# Designing a minibinder against an acyl carrier protein

A phenylalanine side chain projects from a helix of our target, the acyl carrier protein of Methylophilaceae, with greasy neighbours beside it and acidic residues around them. A 69-residue minibinder is modelled against this surface. Every structure and binding effect below is computed, and nothing has been measured.

Target sequence: MTDTLKIISQLIADKLEVDVETIKPESNLTELGMDSLDTFDIIFSAEDTFNIKVPNDKVDIATVQDVANLADALISEQHPK

Starting binder sequence: SEAERKERIYQRNKRRVEYFRRSMPGFAPELDRLLEVARREGTEEAFAELKALLEEVAEEFIARARASQ

Co-folded model of the target and the binder:
């Protein structure tokens, strides 16, 4: 499990007040009990944690893995080294 | 404590309003008004009204993102 995936899974688990072990990469955010506002809260936390900016057209995400993949891509684009 | 819980809820909603004020400016006046009411009154009803508008705004934002895909 990547560091990004681990961090995002923990952010979601904290918000939902569940053990992180119940959060799987393929888990659908809505099926976990997240509403649209919860999803934006996770996006805000990811932006702060990874020092990235999520474009407005990338906020329609479905799974935990999708969030991690988006974060990885944005980190690579916005902080190349 | 109850006061700490209400403050956390307020700050979470404030951050949501700040984001949507910028990204969905047509909703900003109503969002700002309801955020101020929630700060001033601190009632469950005030927070519920603010959350309901925020949910409407968030769903509209996602719908626009899907359309532009």
């Amino acid at each position: 499990m990547t560091d990004t995936l681990k961090i995002i899974s923990q952010l979601i688990a904290d918000k939902l007040e569940v053990d992180v072990e119940t959060i799987k990469p393929e888990s659908n955010l809505t099926e976990l009990g997240m509403d649209s506002l919860d999803t934006f809260d996770i996006i805000f936390s990811a932006e702060d944690t990874f020092n990235i900016k999520v474009p407005n057209d990338k906020v329609d995400i479905a799974t935990v893995q999708d969030v991690a993949n988006l974060a990885d891509a944005l980190i690579s684009e916005q902080h190349p080294k | 404590s109850e006061a700490e819980r209400k403050e956390r809820i307020y700050q979470r909603n404030k951050r949501r309003v700040e984001y949507f004020r910028r990204s969905m400016p047509g909703f900003a006046p109503e969002l700002d008004r309801l955020l101020e009411v929630a700060r001033r009154e601190g009632t469950e009803e005030a927070f519920a009204e603010l959350k309901a508008l925020l949910e409407e705004v968030a769903e509209e934002f996602i719908a626009r993102a899907r359309a532009s895909q």

The phenylalanine is the target's Phe40, flanked by Leu37 and Phe44. Helix 1 of the binder brings Tyr19 and Phe20 against it, while Arg12, Arg15 and Arg16 face the acidic stretch that includes the target's Asp41 and Asp48. Helix 3 runs from the target's Leu37, across Phe40, to a loop spanning Val54 to Asp60. Swaps are always in the binder, and each variant is compared with the parent sequence, meaning the best design so far.

## The Phe40 patch and its Asp35 edge

What Tyr19Gln + Glu59Ser produces is weaker predicted binding. The tyrosine lies against the target's Phe40 and Phe44, whereas glutamine reaches only Phe44. On helix 3, Glu59 just grazes the target's Ser36, and serine makes no lasting contact. Lost aromatic packing is a plausible cause, although the two swaps cannot be separated here.

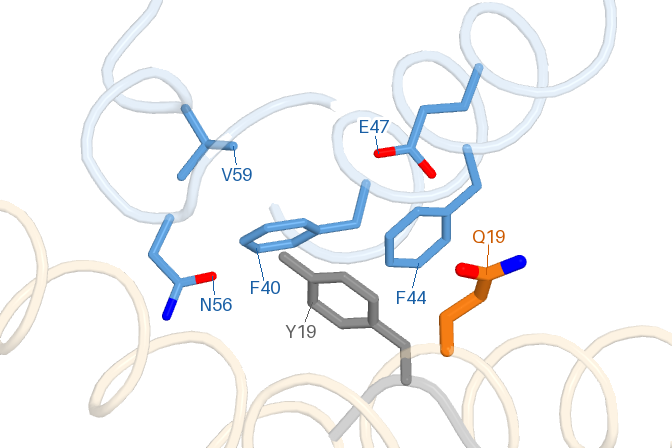
Tyr19Gln near the target's Phe40 and Phe44, with the old side chain in gray, the new one in orange and target residues in blue. Only one of the repeated predictions is pictured each time, with dashes for its possible hydrogen bonds; only those that persist from model to model count as bonds in the text.

With Lys51Arg, the modelled complex seems just as tightly bound. Arginine keeps the lysine's contact with the target's Leu37 and adds a salt bridge to Asp35. An exposed ion pair competes with water, which may be why it earns so little. The parent sequence stays as it is.

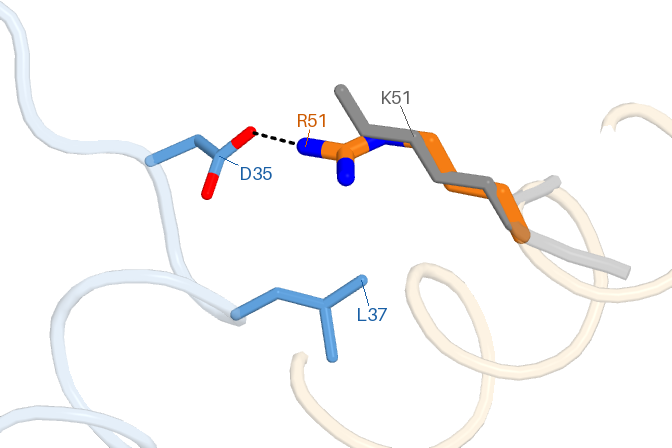
Lys51Arg beside the target's Asp35 and Leu37.

Tyr19Asp is probably a worse binder, by prediction. Like glutamine, aspartate touches the target's Phe44 but lets go of Phe40, and the binder's Arg12, Arg15 and Arg66 also lose packing contacts. This swap stands alone, so it shows more directly that a short, charged side chain is a poor substitute for the ring.

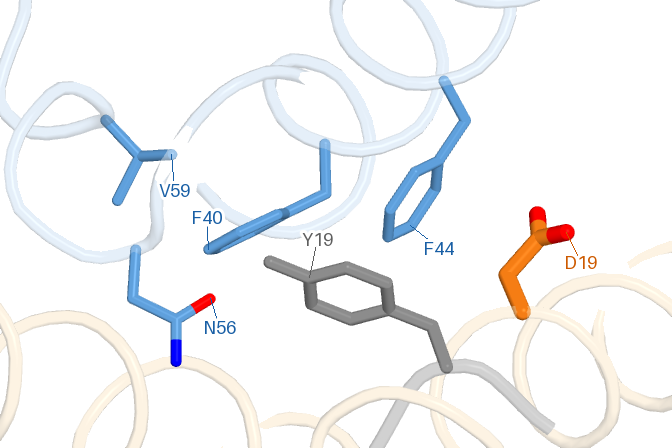
Tyr19Asp with the target's Phe40, Phe44, Asn56 and Val59.

## Between Phe40 and Asn56

What Phe61Leu produces is tighter predicted binding. The phenylalanine touches the target's Phe40, Asn56 and Val59. Leucine gives up Val59, while the binder's Phe20 gains contact with the target's Leu37. A smaller hydrophobic side chain may let the helices settle more comfortably around Phe40. Leu61 enters the parent sequence.

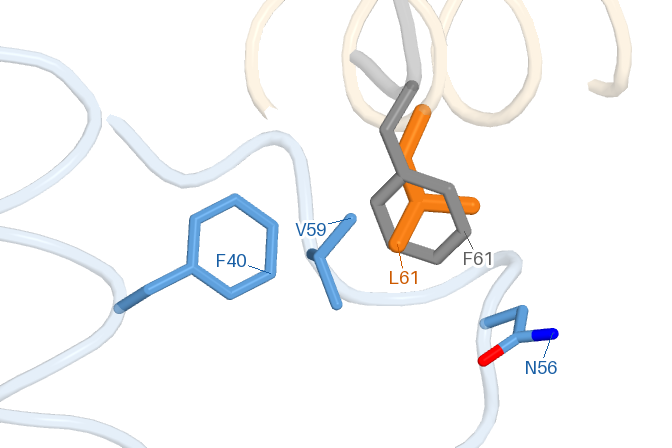
Phe61Leu among the target's Phe40, Asn56 and Val59.

With Ser23Ala, the complex is expected to be more tightly bound. Either side chain only brushes the target's Asn56, and the binder's Leu61 loses its contact with that residue, so the contacts do not explain the gain. Alanine favors a helix more than serine does and may steady helix 1. This swap is also carried forward.

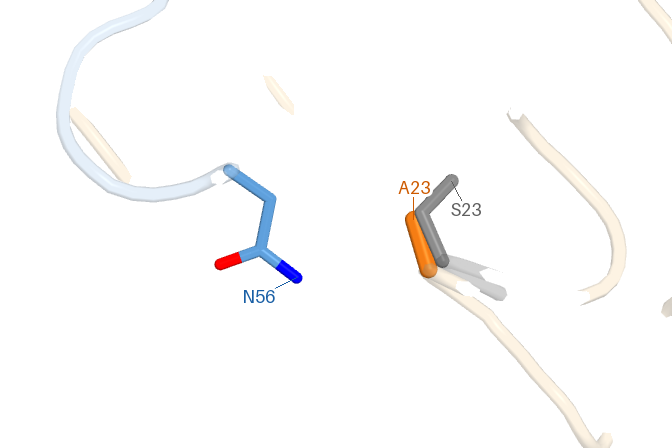
Ser23Ala next to the target's Asn56.

## The acidic flank around Asp41

Arg12Gln is probably a neutral change for predicted binding. Arginine rests against the target's Asp41, and glutamine hydrogen-bonds to it instead. Positive charge appears dispensable at this position, and the parent sequence keeps Arg12.

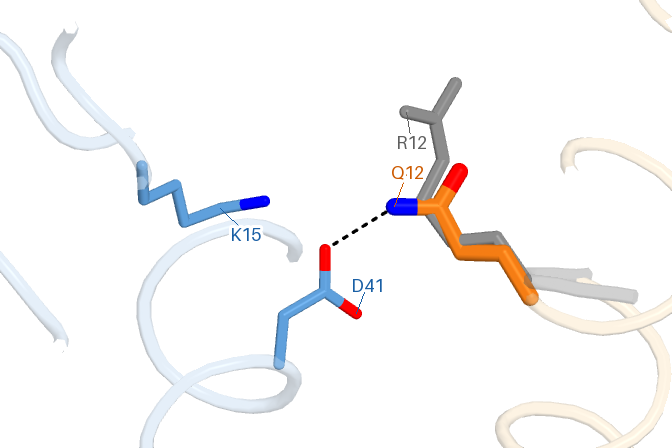
Arg12Gln near the target's Lys15 and Asp41.

What Arg16Asp produces in the model is unaltered binding. Arginine forms a salt bridge with the target's Asp41 and lies against Leu37 and Phe44, though it also sits near the positive Lys15. Aspartate gives up these contacts and puts a negative charge close to Asp41. However, the binder's Arg15 now pairs with Asp41, which suggests that neighbouring arginines can cover for one another. The swap is not retained.

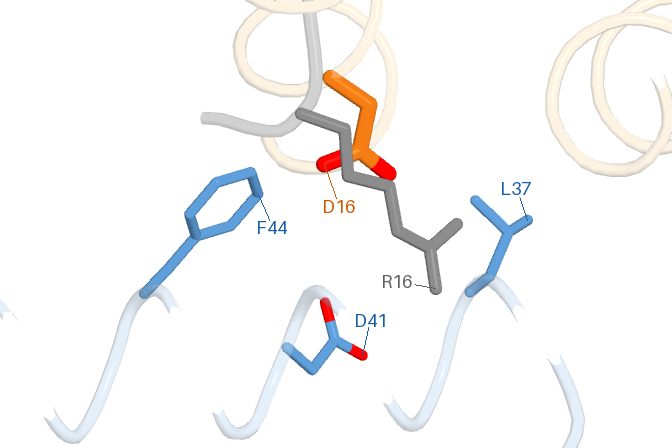
Arg16Asp facing the target's Leu37, Asp41 and Phe44.

With Tyr19Lys + Leu61Phe, the predicted complex seems far more loosely bound. Lysine forms salt bridges with the target's Glu47 and Asp48 and still touches Phe44, but it leaves Phe40. Phe61 regains contact with Asn56 while undoing an earlier improvement. Both swaps may contribute, and the new salt bridges do not rescue the pair.

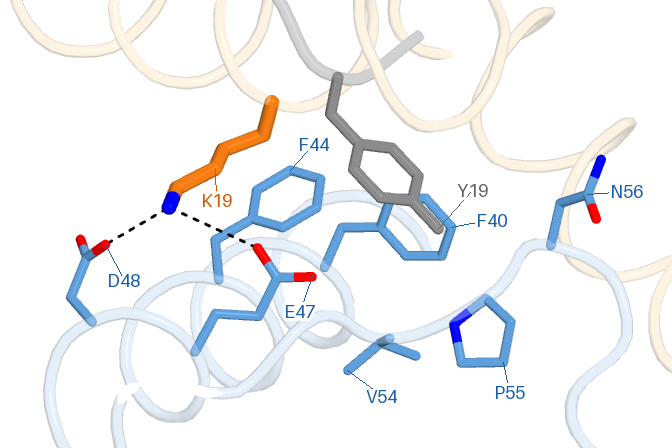
Tyr19Lys with the target's Phe40, Phe44, Glu47 and Asp48.

## The loop around Asp60

Gln69Tyr is probably a worse binder, according to the computation. The binder's terminal residue only skims the target's Asp60, whether it is glutamine or tyrosine. Elsewhere, the binder's Arg15 trades the target's Glu47 for Asp48 as a partner. These small changes offer no clear explanation.

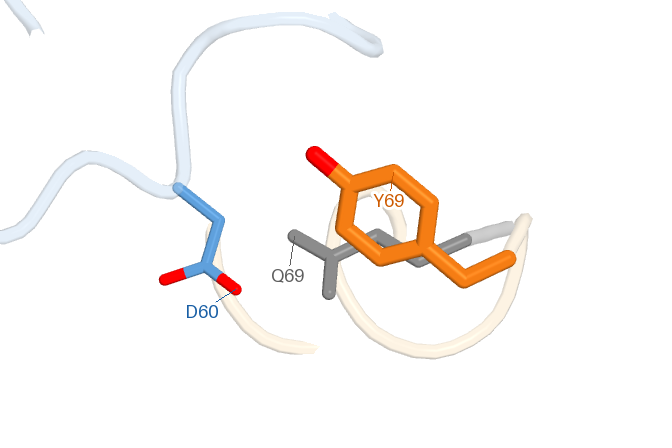
Gln69Tyr near the target's Asp60.

What Ala65Asp + Gln69Leu produces is much weaker predicted binding. Ala65 sits against the target's Asp57, Val59 and Asp60. Aspartate keeps those contacts and adds hydrogen bonds to the backbone of Val59 and Asp60, while Leu69 makes no stable contact. Placing a carboxylate between acidic residues could cost more than the hydrogen bonds return, though the leucine may share the blame.

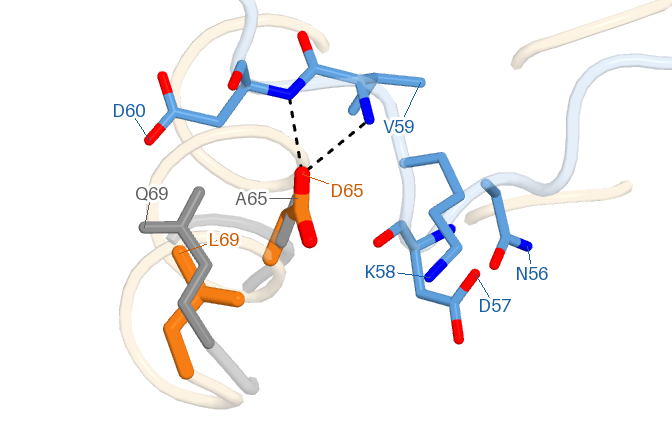
Ala65Asp + Gln69Leu along the target's loop from Asn56 to Asp60.

## The surface spanning Leu37, Phe40 and Asn56

With Phe20Trp, the modelled complex seems much more loosely bound. Phenylalanine touches both Leu37 and Phe40 of the target, but tryptophan keeps only Phe40. The binder's Arg12 and Arg15 lose contacts as well. The larger ring probably fits this space poorly and shifts helix 1.

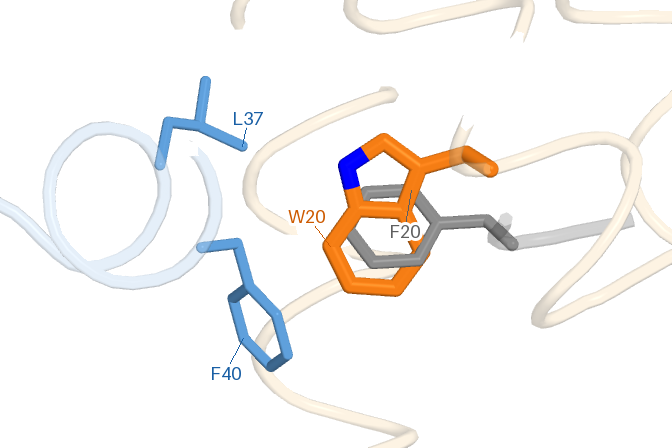
Phe20Trp against the target's Leu37 and Phe40.

Phe20Tyr + Ala65Gly is predicted to be a far worse binder. The variant cannot be placed reliably on the target, so we have no new contacts to read. Tyrosine would bring a hydroxyl to the greasy Leu37 and Phe40 surface. Glycine would remove the methyl group facing the target's loop and could loosen helix 3. Either might be responsible.

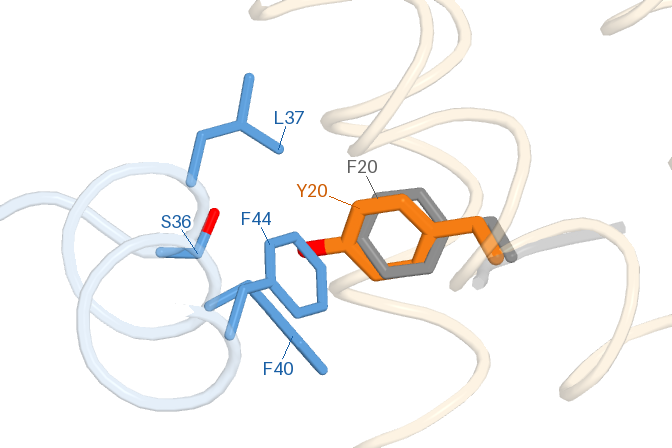
Phe20Tyr, laid onto the earlier design's pose, with the target's Ser36, Leu37, Phe40 and Phe44.

What Arg22Glu + Leu61Ile produces is tighter predicted binding. Neither arginine nor glutamate at position 22 holds a steady contact with the target, and isoleucine lies against Phe40 just as leucine does. The visible gains are on helix 1, where Tyr19 and Ala23 now rest against the target's Asn56. A subtle repacking seems possible, but we cannot credit either swap alone. Both join the parent sequence.

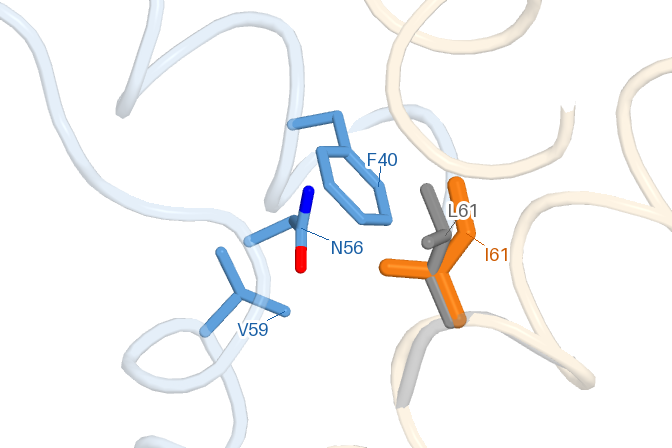
Leu61Ile beside the target's Phe40, Asn56 and Val59.

With Glu55Leu, the complex is expected to be about as tightly bound as before. Glutamate touches the target's Leu37 while sitting near the negative Asp35. Leucine keeps the contact and removes the like charge. That repulsion appears to cost little, and Glu55 stays.

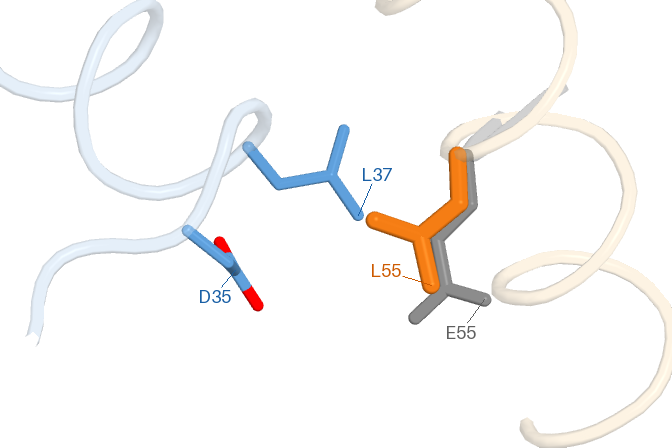
Glu55Leu near the target's Asp35 and Leu37.

Phe20Ile + Glu55Phe is probably a worse binder, by prediction. Isoleucine loses the ring's hold on the target's Leu37 and Phe40, while Phe55 lies against Asp35 and Leu37. The binder's Tyr19 also loses a hydrogen bond that it makes, in the parent sequence, to the backbone of the target's Val54. Since position 55 tolerates leucine, position 20 is the likelier cause, although neither swap is isolated.

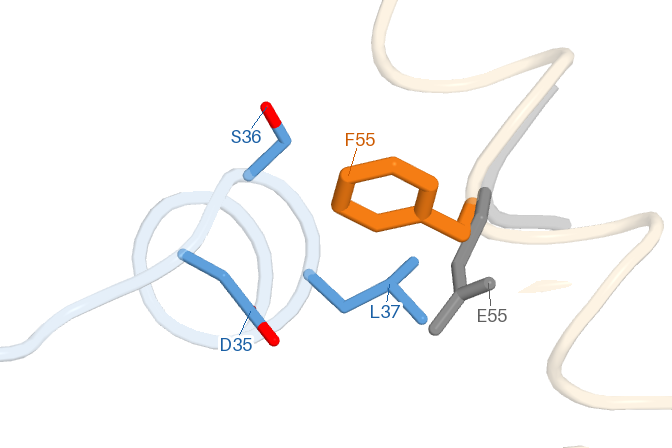
Glu55Phe with the target's Asp35, Ser36 and Leu37.

## Helix 1 from Asp41 to Val54

What Arg12Tyr + Ala23Val produces is far weaker predicted binding. Tyr12 hydrogen-bonds to the target's Asp41, and Val23 touches Asn56 as alanine does. Yet the binder's Tyr19 loses both Asn56 and the Val54 backbone, and Arg16 comes away from the target's Phe44. Branched valine may crowd its corner, or the new ring may displace the helix, and this pair cannot tell us which.

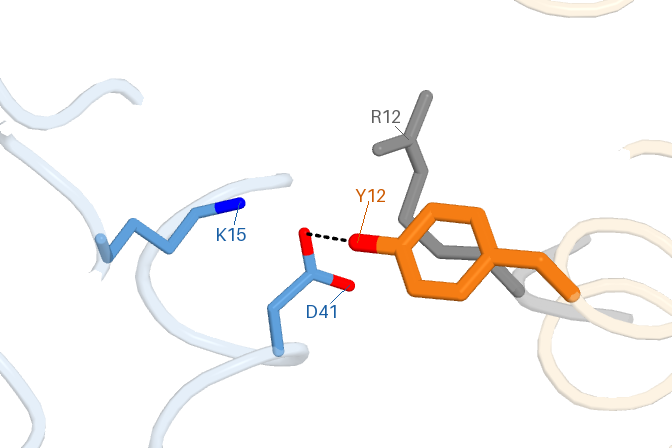
Arg12Tyr beside the target's Lys15 and Asp41.

With Phe20Gln, the modelled complex seems more loosely bound. Glutamine hardly reaches the target's Leu37 and leaves Phe40 altogether, and the binder's Tyr19 again loses its hydrogen bond to Val54. Taken with the tryptophan result, this suggests that position 20 needs both the nonpolar surface and the particular size of phenylalanine.

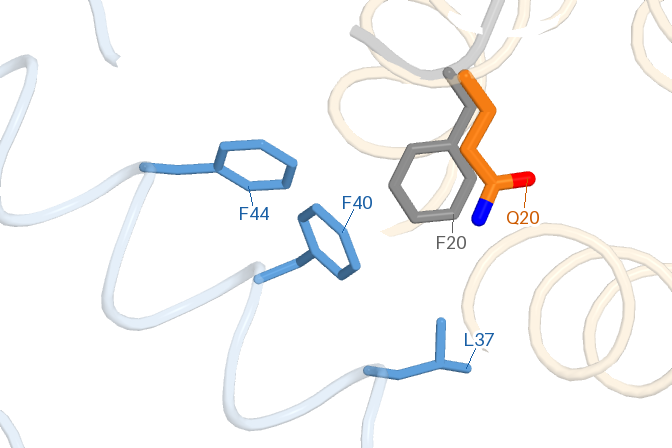
Phe20Gln facing the target's Leu37, Phe40 and Phe44.

Tyr19Phe + Ile62Val is probably a neutral change in predicted binding. Phenylalanine cannot hydrogen-bond to the target's Val54 backbone, but it keeps Phe40, Phe44 and Asn56 and adds Val59. Val62 still touches the target's Phe40 and Asp60 but no longer reaches Ser36, which also loses its hydrogen bond with the binder's Glu59. The hydrophobic contact with Phe40 survives at both positions, perhaps explaining the tolerance. Neither swap is kept.

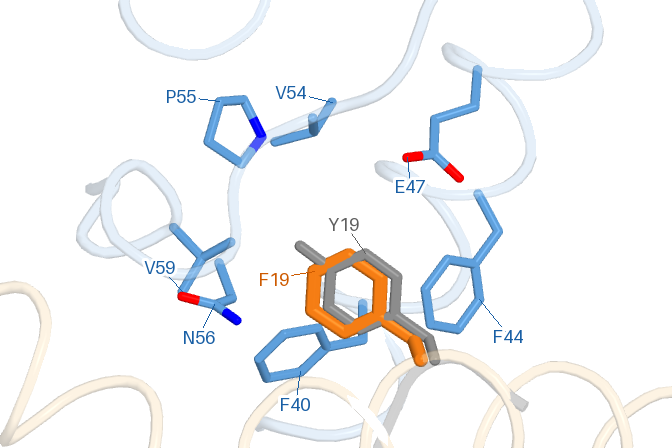
Tyr19Phe with the target's Phe40, Phe44, Val54, Asn56 and Val59.

What Tyr19Phe produces on its own is essentially unaltered predicted binding. The ring again keeps its packing, gains the target's Val59 and loses the bond to Val54. We can infer that the ring matters more than the hydroxyl, and that Ile62Val has little effect alongside it. The parent sequence keeps Tyr19.

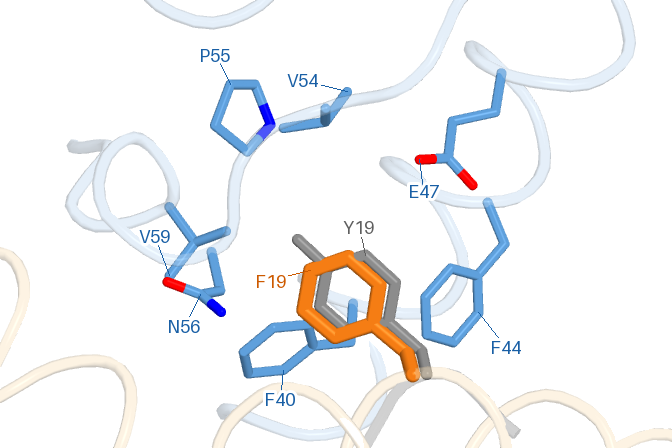
Tyr19Phe alone, among the target's Phe40, Phe44, Val54, Asn56 and Val59.

## What this target wants

The best design overall carries Arg22Glu + Ser23Ala + Phe61Ile relative to the start. It is predicted to bind far better than the starting design, and its interface is modelled with confidence.

Final binder sequence: SEAERKERIYQRNKRRVEYFREAMPGFAPELDRLLEVARREGTEEAFAELKALLEEVAEEIIARARASQ

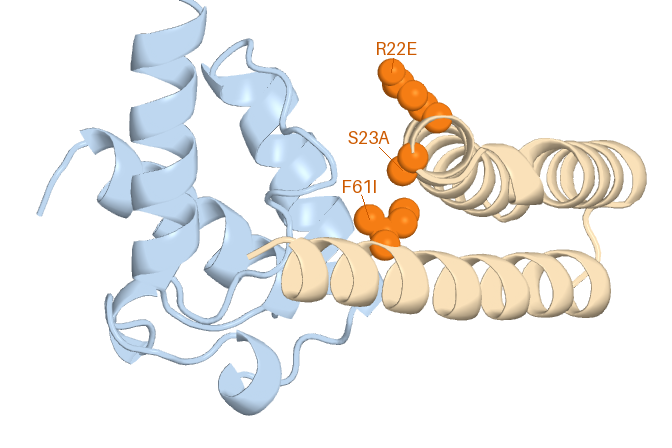
The whole final complex, with the target in pale blue, the binder in pale orange and the side chains that differ from the start as orange spheres.

The predictions favor a well-fitted hydrophobic surface around the target's Phe40. On the binder, that means tyrosine or phenylalanine at position 19 to span the target's Phe40 and Phe44, and phenylalanine at position 20 to span Leu37 and Phe40. Position 61 does better with leucine or isoleucine than with phenylalanine, and position 62 accepts isoleucine or valine. Alanine is favored over serine at position 23 and remains the safest choice at position 65, both of which face the target's loop.

The charged rim is more forgiving. The binder's Arg15, Arg16 and Arg66 pair with target acids in the final model, yet individual swaps that add or remove charge interactions at positions 12, 16, 51 and 55 leave predicted binding about the same.

The predictions argue against replacing the rings at positions 19 and 20 with polar, non-aromatic side chains, against tryptophan at position 20 and, for unclear reasons, against tyrosine at position 69. Aspartate or glycine at position 65 and valine at position 23 are suspect, though each is seen only alongside another swap. Above all, the predictions favor preserving the fit around the target's Phe40 over adding salt bridges or hydrogen bonds.